User: What surface does the binder cover on this SKP1-like protein from Nicotiana?

Target: MAEAASSTTEKKFLTLKSSHGDEFELEESIAIQSVIIKNMVEDGCSSSVIPLSNVDTETLIKIIDYLKMHSSTSSNEEEIENFDKEFVSIGFKTIFKILEAANFLDINNLLEMCAEAVANRIKNKTPEAV

Starting binder: SLLEELIKLLEELAENPDYDEDMLQLLTFLYVASKYNKKIRKIYKKFVEKYEISESEFKIIRRIAEHLAKEDEEEILESAIELVRKIIRKRRQ

Computed backbone of the complex, before any changes:
Amino acid sequence: MAEAASSTTEKKFLTLKSSHGDEFELEESIAIQSVIIKNMVEDGCSSSVIPLSNVDTETLIKIIDYLKMHSSTSSNEEEIENFDKEFVSIGFKTIFKILEAANFLDINNLLEMCAEAVANRIKNKTPEAV
Amino acid sequence: SLLEELIKLLEELAENPDYDEDMLQLLTFLYVASKYNKKIRKIYKKFVEKYEISESEFKIIRRIAEHLAKEDEEEILESAIELVRKIIRKRRQ
């Protein structure tokens, strides 16, 4: 009885390939948070493998984690806020690579979050603790 | 003034330092400060050329700087001065 109502939506997947050749499968619905990927899908020009020659494996993993968290309808605002705080608690070089990848992929929410985090980090002159 | 102090410190930054995290942060401050002063803008452009900053890196620096530019000019200059002093001290060690 519940059976017939559950499977009308077909999930489509894409494969993202890092600059190191590592491949990651990602649901299309998650991947289209990137405007670049969304345009490829809408134009019907995308292959099942999308090479990202300027995004290394470590950076791509972090971006995929971000996209999954921010596409989830089951995550509440507190879970997302905690994820975002942890996400930007990384080294300056690593976050800059993420900024470059987010700019290339046109993931504006990620770009703005990381840019603001970097700006806050470098302008902070928090007095030293006693 | 803070502008004059920053310019003096930038000129004391003899020999270009290595392109590292501190230098990247400094370039971000200098992007903002270059809007306040023509001499700082010349120094900033020389660093961008010297380090061969790519177009994508430049766009990222600009995007970060746009968040910084929401701050008071005095705070921006004080932070940049502190950072240049840090870089100068690292070279003396």
């Amino acid at each position: 009885m519940a059976e017939a109502a559950s499977s009308t939506t077909e999930k489509k997947f894409l494969t993202l390939k890092s600059s190191h050749g590592d491949e990651f499968e990602l649901e299309e619905s998650i991947a289209i948070q990137s405007v670049i990927i969304k345009n490829m899908v809408e134009d019907g020009c995308s292959s099942s493998v999308i090479p990202l020659s300027n995004v290394d494996t470590e950076t791509l993993i972090k971006i995929i984690d971000y996209l999954k968290m921010h596409s989830s309808t089951s995550s509440n605002e507190e879970e997302i806020e905690n994820f975002d705080k942890e996400f930007v608690s990384i080294g300056f070089k690593t976050i800059f690579k993420i900024l470059e990848a987010a700019n290339f992929l046109d993931i504006n929410n990620l770009l703005e979050m990381c840019a603001e985090a970097v700006a806050n980090r470098i302008k902070n002159k928090t007095p030293e603790a006693v | 003034s803070l502008l004059e102090e920053l310019i003096k410190l930038l000129e004391e930054l003899a020999e270009n330092p290595d392109y590292d995290e501190d230098m990247l942060q400094l370039l971000t401050f200098l992007y903002v400060a270059s809007k306040y002063n023509k001499k700082i803008r010349k120094i900033y452009k020389k660093f961008v050329e010297k380090y061969e900053i790519s177009e994508s890196e430049f766009k990222i620096i600009r995007r970060i700087a746009e968040h910084l530019a929401k701050e008071d000019e005095e705070e921006i200059l004080e932070s940049a001065i502190e950072l240049v002093r840090k870089i100068i001290r690292k070279r003396r060690q």

Expert: It covers a helical patch with a hydrophobic middle, including the target's Phe92, Phe96, Leu99, Ala115, Val118, Ala119 and Ile122, bordered by Glu100, Glu112, Glu116 and Lys123. The 93-residue minibinder meets it mainly through helices 2 and 4. All structures and binding effects here are computed predictions, not experimental results.

User: With that binder as the working design, what do L24A and E78N do?

Expert: Predicted affinity is essentially unchanged, and the working design stays. In helix 2, the binder's Leu24 rests against the target's Phe92 and Phe96, while alanine reaches neither, suggesting those contacts are dispensable. Position 78, in helix 5, stays clear of the target either way.

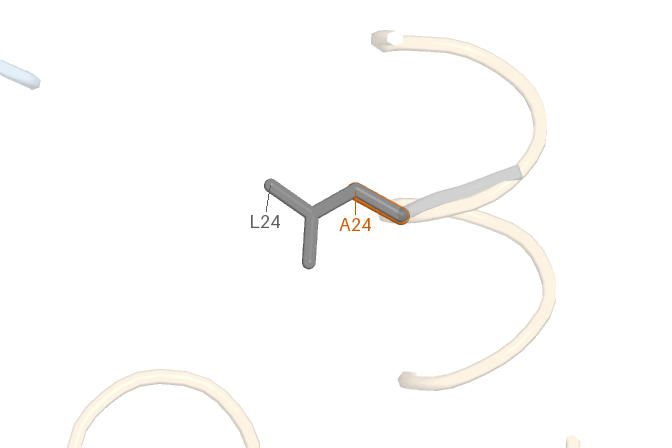
L24A, with the old binder overlaid on the new pose, has the old side chain gray and the new orange; target residues, blue in close-ups, are too distant to appear. In every panel, a dashed line is a polar contact in that particular model; the discussion ignores those that don't recur across predictions.

User: What about Q25E with K59R?

Expert: This candidate is predicted to bind worse. The binder's Glu25 keeps glutamine's contacts with the target's Phe92 and Ile122 and adds a salt bridge to Lys125. Holding a charge beside hydrophobic groups may cost more than that bridge returns. Binder position 59 only grazes the target's Asn103, before and after.

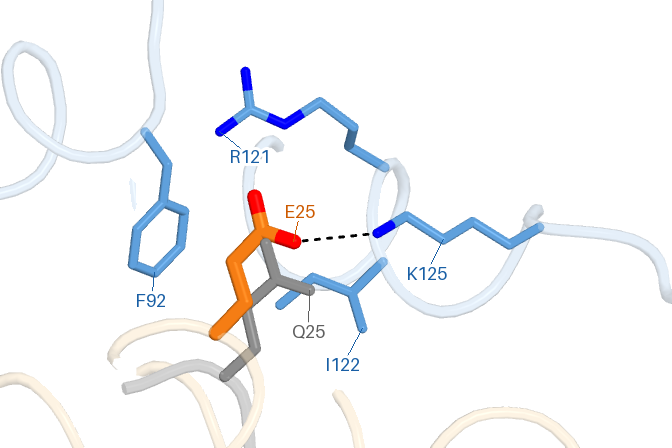
Q25E beside the target's Phe92, Arg121, Ile122 and Lys125.

User: And Q25R with I64L?

Expert: Predicted affinity is far lower. The binder cannot be placed reliably, so its new contacts are unknown. Arginine again brings charge to position 25, while leucine reshapes the helix 4 side chain that nestles among the target's Leu99, Ala115, Val118 and Ala119. Either could spoil the fit.

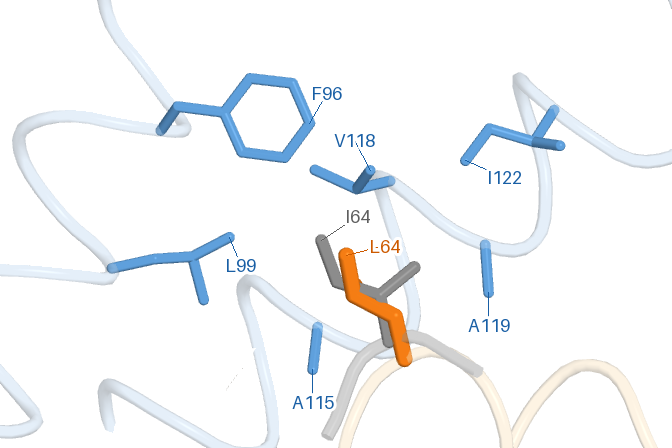
I64L among the target's Phe96, Leu99, Ala115, Val118, Ala119 and Ile122.

User: How do L24E and S79A fare?

Expert: They are predicted to destabilize the complex. The binder's Glu24 only brushes the target's Phe96, while its Glu21 loses Phe92 and its Ile60 loses Phe96. Since losing leucine was tolerated earlier, the negative charge is a suspect. Binder position 79 remains marginal, shifting from the target's Lys123 and Lys125 to Thr126.

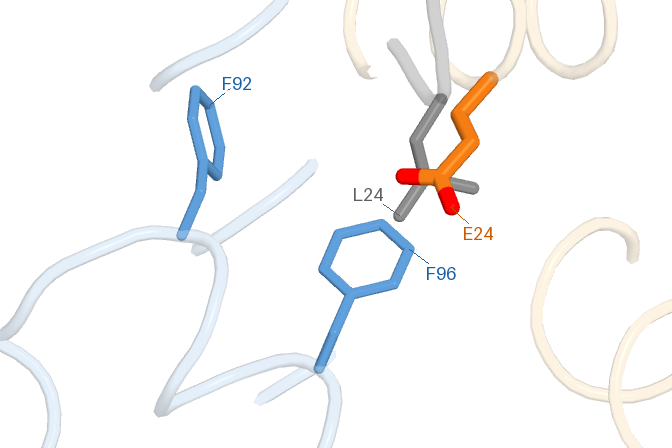
L24E near the target's Phe92 and Phe96.

User: What happens with H67Y and E71W?

Expert: The pair is predicted to impair binding. The binder's Tyr67 lies over the target's Ala115, Glu116 and Ala119 but lacks histidine's hydrogen bond to Glu112. In the loop, Trp71 still meets the target's Lys123 but cannot form glutamate's salt bridge. A new bridge from binder Glu82 to target Lys125 apparently fails to compensate.

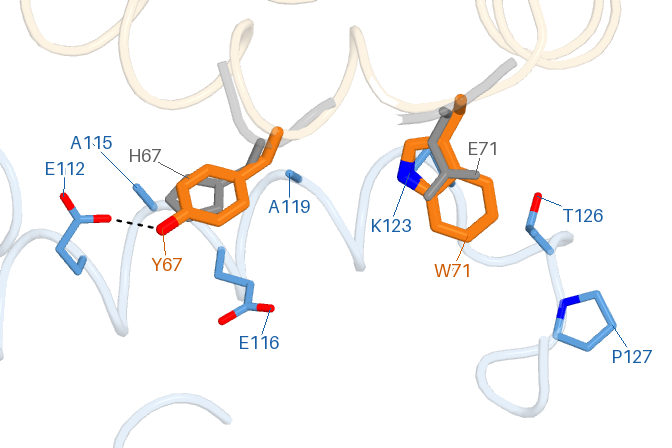
H67Y and E71W with the target's Glu112, Ala115, Glu116, Ala119 and Lys123.

User: Suppose H67Y comes with S79E instead?

Expert: That candidate is predicted to bind much worse, with no dependable placement. The binder's Ser79 has only faint contact with the target's Lys123 and Lys125, so the old contacts hardly explain such a drop. Tyr67 is common to both setbacks, though never tested alone.

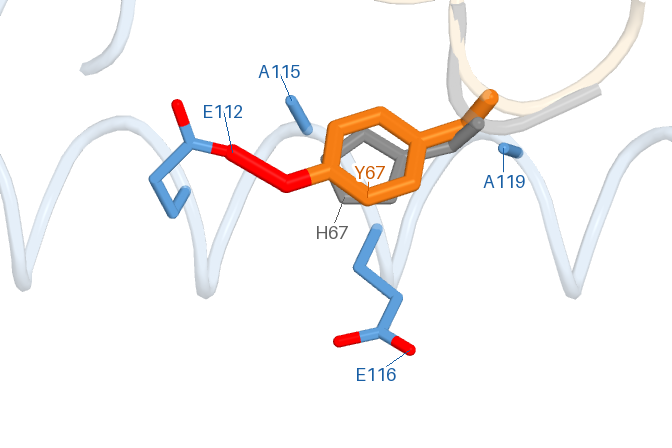
H67Y near the target's Glu112, Ala115, Glu116 and Ala119.

User: What do I61Q and L68K do?

Expert: They are predicted to destabilize the complex severely, leaving its arrangement uncertain. The binder's Leu68 covers the target's Ala119, Ile122 and Lys123, so lysine would bring charge to a greasy spot beside another lysine. Binder Ile61 makes no lasting target contact, but could support the fold.

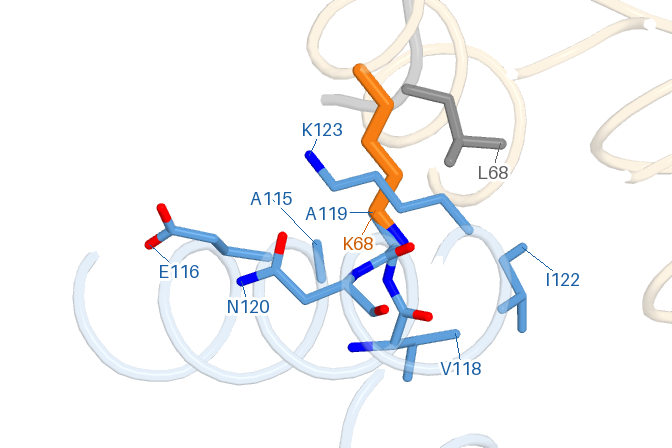
L68K, overlaid on the earlier design's pose, near the target's Val118, Ala119, Ile122 and Lys123.

User: How about E21A with E82D?

Expert: Predicted affinity is lower. The binder's Glu21 leans on the target's Phe92, which alanine cannot reach, and its Leu24 loses that ring too. Shortening binder residue 82 removes a faint contact with the target's Lys125. Side-chain reach may matter at these edges.

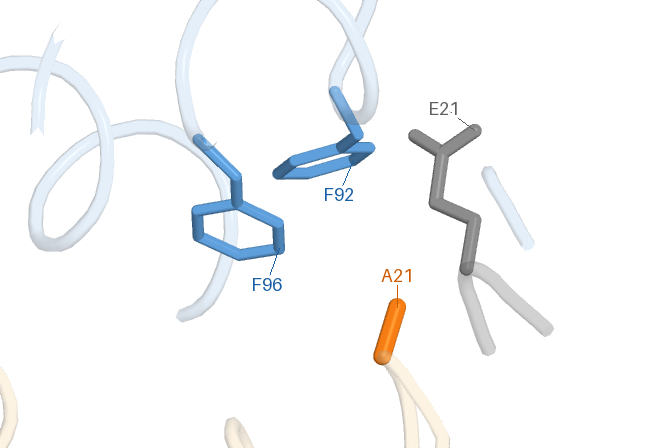
E21A near the target's Phe92 and Phe96.

User: And E21F together with Q25E?

Expert: These changes are predicted to impair binding. The binder's Phe21 spreads across the target's Phe92, Lys93 and Phe96, but its Leu24 loses Phe92. Glu25 keeps Phe92 and Ile122, this time without a salt bridge. Its recurrence casts suspicion on Q25E, so phenylalanine's own effect is unclear.

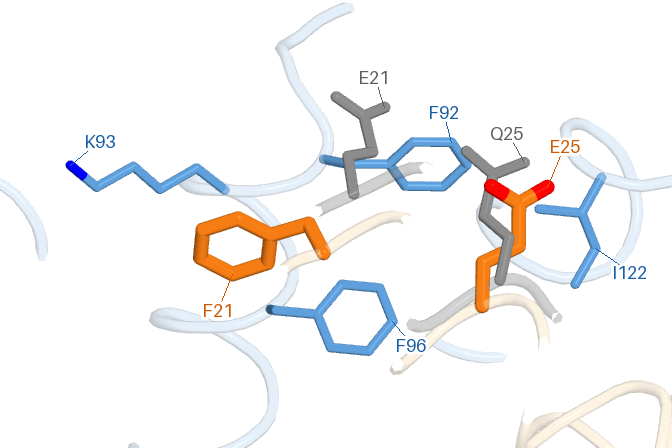
Q25E and E21F beside the target's Phe92, Lys93, Phe96 and Ile122.

User: What comes of E21R and E82W?

Expert: The candidate is predicted to bind about equally well, so the working design remains the starting binder. Its Arg21 rests on the target's Phe92 as glutamate does, suggesting that a long side chain matters more there than the sign of its charge. Binder Trp82, like glutamate, merely skims the target's Lys125.

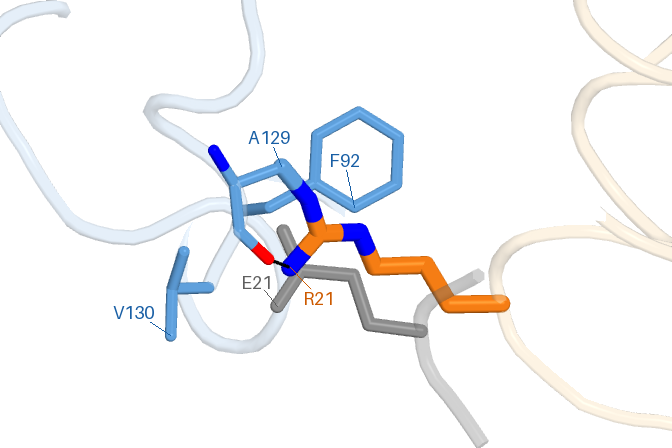
E21R near the target's Phe92, Ala129 and Val130.

User: What about R63D and E71L?

Expert: Predicted affinity is much lower, and no trustworthy pose emerges. The binder's Arg63 touches the target's Leu111 and forms a salt bridge with Glu112, which aspartate would probably repel. Leucine at binder position 71 also forfeits the bridge to the target's Lys123.

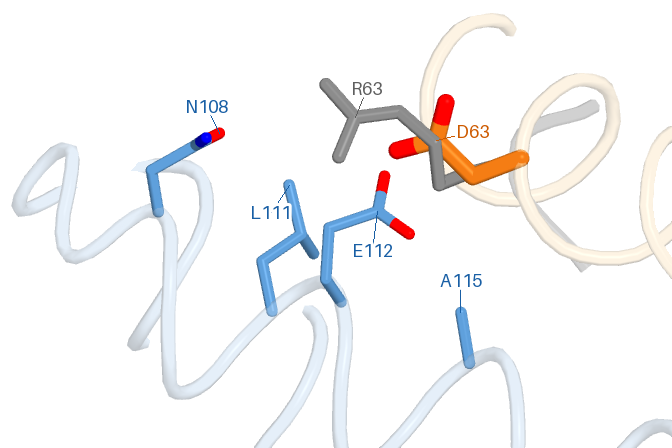
R63D near the target's Asn108, Leu111, Glu112 and Ala115.

User: How does I60M with L68P turn out?

Expert: It is predicted to impair binding drastically, with the binder's position unresolved. Its Ile60 normally fits against the target's Phe96, Leu99, Glu100 and Asn103, where flexible methionine might sit less snugly. Proline at 68 removes leucine's hydrophobic cover and probably distorts helix 4.

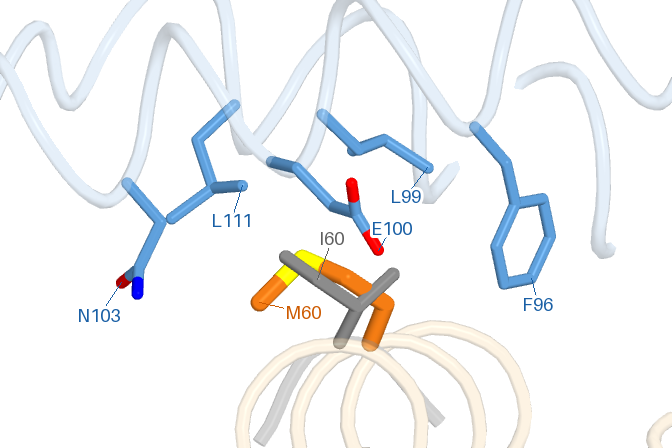
I60M among the target's Phe96, Leu99, Glu100, Asn103 and Leu111.

User: What do L24K and H67F do?

Expert: Together they are predicted to improve binding, and both enter the working design. The binder's Phe67 keeps histidine's contacts with the target's Ala115 and Glu116 without the hydrogen bond to Glu112, so that bond seems optional. A ring lacking tyrosine's hydroxyl may suit this spot. Binder Lys24 only grazes the target's Phe96, and binder Arg63 trades Leu111 for Ala115. Neither change can be credited alone.

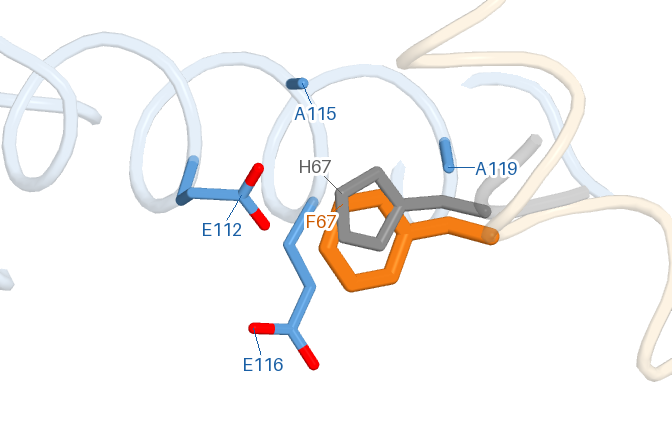
H67F beside the target's Glu112, Ala115, Glu116 and Ala119.

User: On that background, what about L68A and E71I?

Expert: This candidate is predicted to bind far worse. The binder's Ala68 loses the target's Ile122 and scarcely reaches Ala119, while Ile71 meets Ile122 and Lys123 without a salt bridge. Binder Gln25 also loses Ile122, and Ile64 loses Phe96. New contacts, from binder Phe67 to Glu112 and a hydrogen bond from Ser79 to the Ile122 backbone, seem poor replacements.

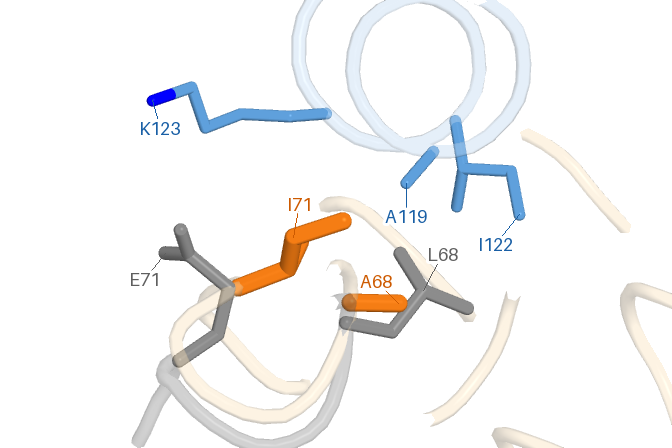
E71I and L68A with the target's Ala119, Ile122 and Lys123.

User: And E21G with L68R?

Expert: They are predicted to destabilize the complex greatly. The binder's Arg68 keeps the target's Ala119 and hydrogen-bonds to the Val118 backbone, but loses Ile122, plausibly the costly part. Glycine at binder position 21 swaps faint contacts with Phe92 and Lys93 for one with Phe96, and may loosen helix 2.

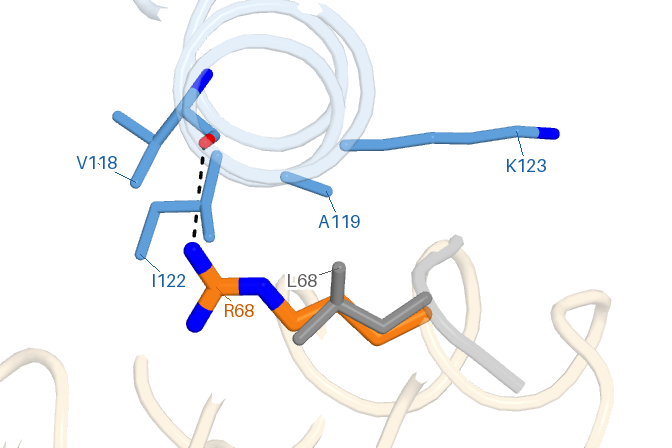
L68R near the target's Val118, Ala119, Ile122 and Lys123.

User: What happens with K24R and K35E?

Expert: Predicted affinity is far higher, and both changes join the working design. The binder's Arg24 settles against the target's Phe96, which lysine only brushes; arginine's flat, positive tip can pair well with aromatic rings. Binder position 35, also in helix 2, stays away from the target, but an indirect contribution cannot be excluded.

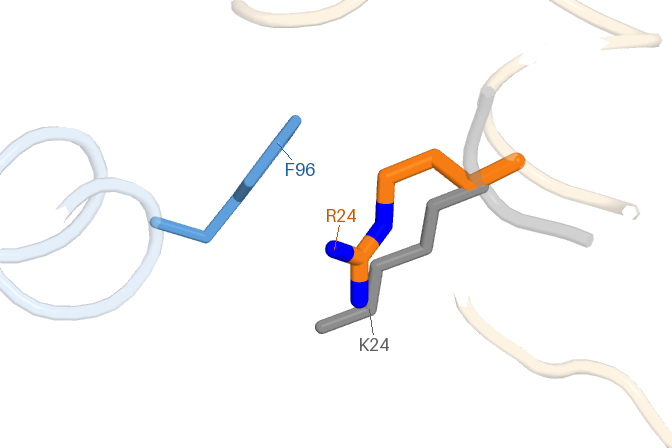
K24R beside the target's Phe96.

User: Which design is best overall, and what does this target want?

Expert: The best carries L24R, K35E and H67F, and is predicted to bind far better than the start, with a confidently modelled interface.

Final binder: SLLEELIKLLEELAENPDYDEDMRQLLTFLYVASEYNKKIRKIYKKFVEKYEISESEFKIIRRIAEFLAKEDEEEILESAIELVRKIIRKRRQ

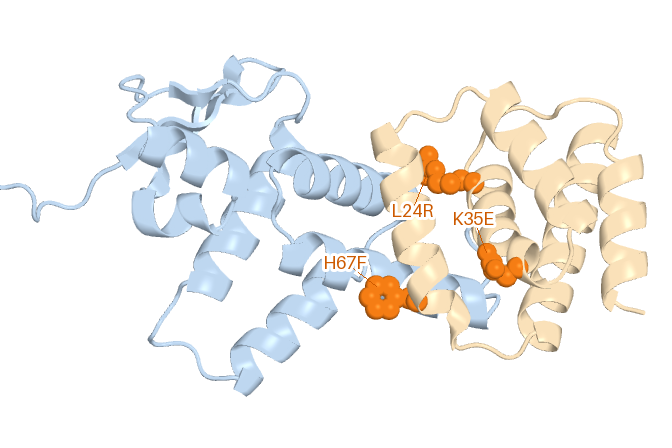
The final complex, with the target pale blue, the binder pale orange and side chains differing from the start as orange spheres.

Although changes always come in pairs, the predictions favor a hydrophobic stripe along binder helix 4: Ile60 against the target's Phe96 and Leu99, Ile64 against Phe96, Ala115, Val118 and Ala119, Phe67 over Ala115 and Glu116, and Leu68 over Ala119 and Ile122. Complementary charges flank it, with binder Arg63 bridging to Glu112 and binder Glu71 to Lys123. The binder's Ser56 and Lys59 add hydrogen bonds to Glu100 and Asn103, respectively.

On binder helix 2, the predictions favor a long polar side chain at 21 against the target's Phe92, arginine at 24 against Phe96, and uncharged Gln25 alongside Phe29 against Ile122. They argue against glutamate at binder position 24, charge at 25, tyrosine at 67, giving up either flanking salt bridge, and small, charged or helix-breaking residues at 68.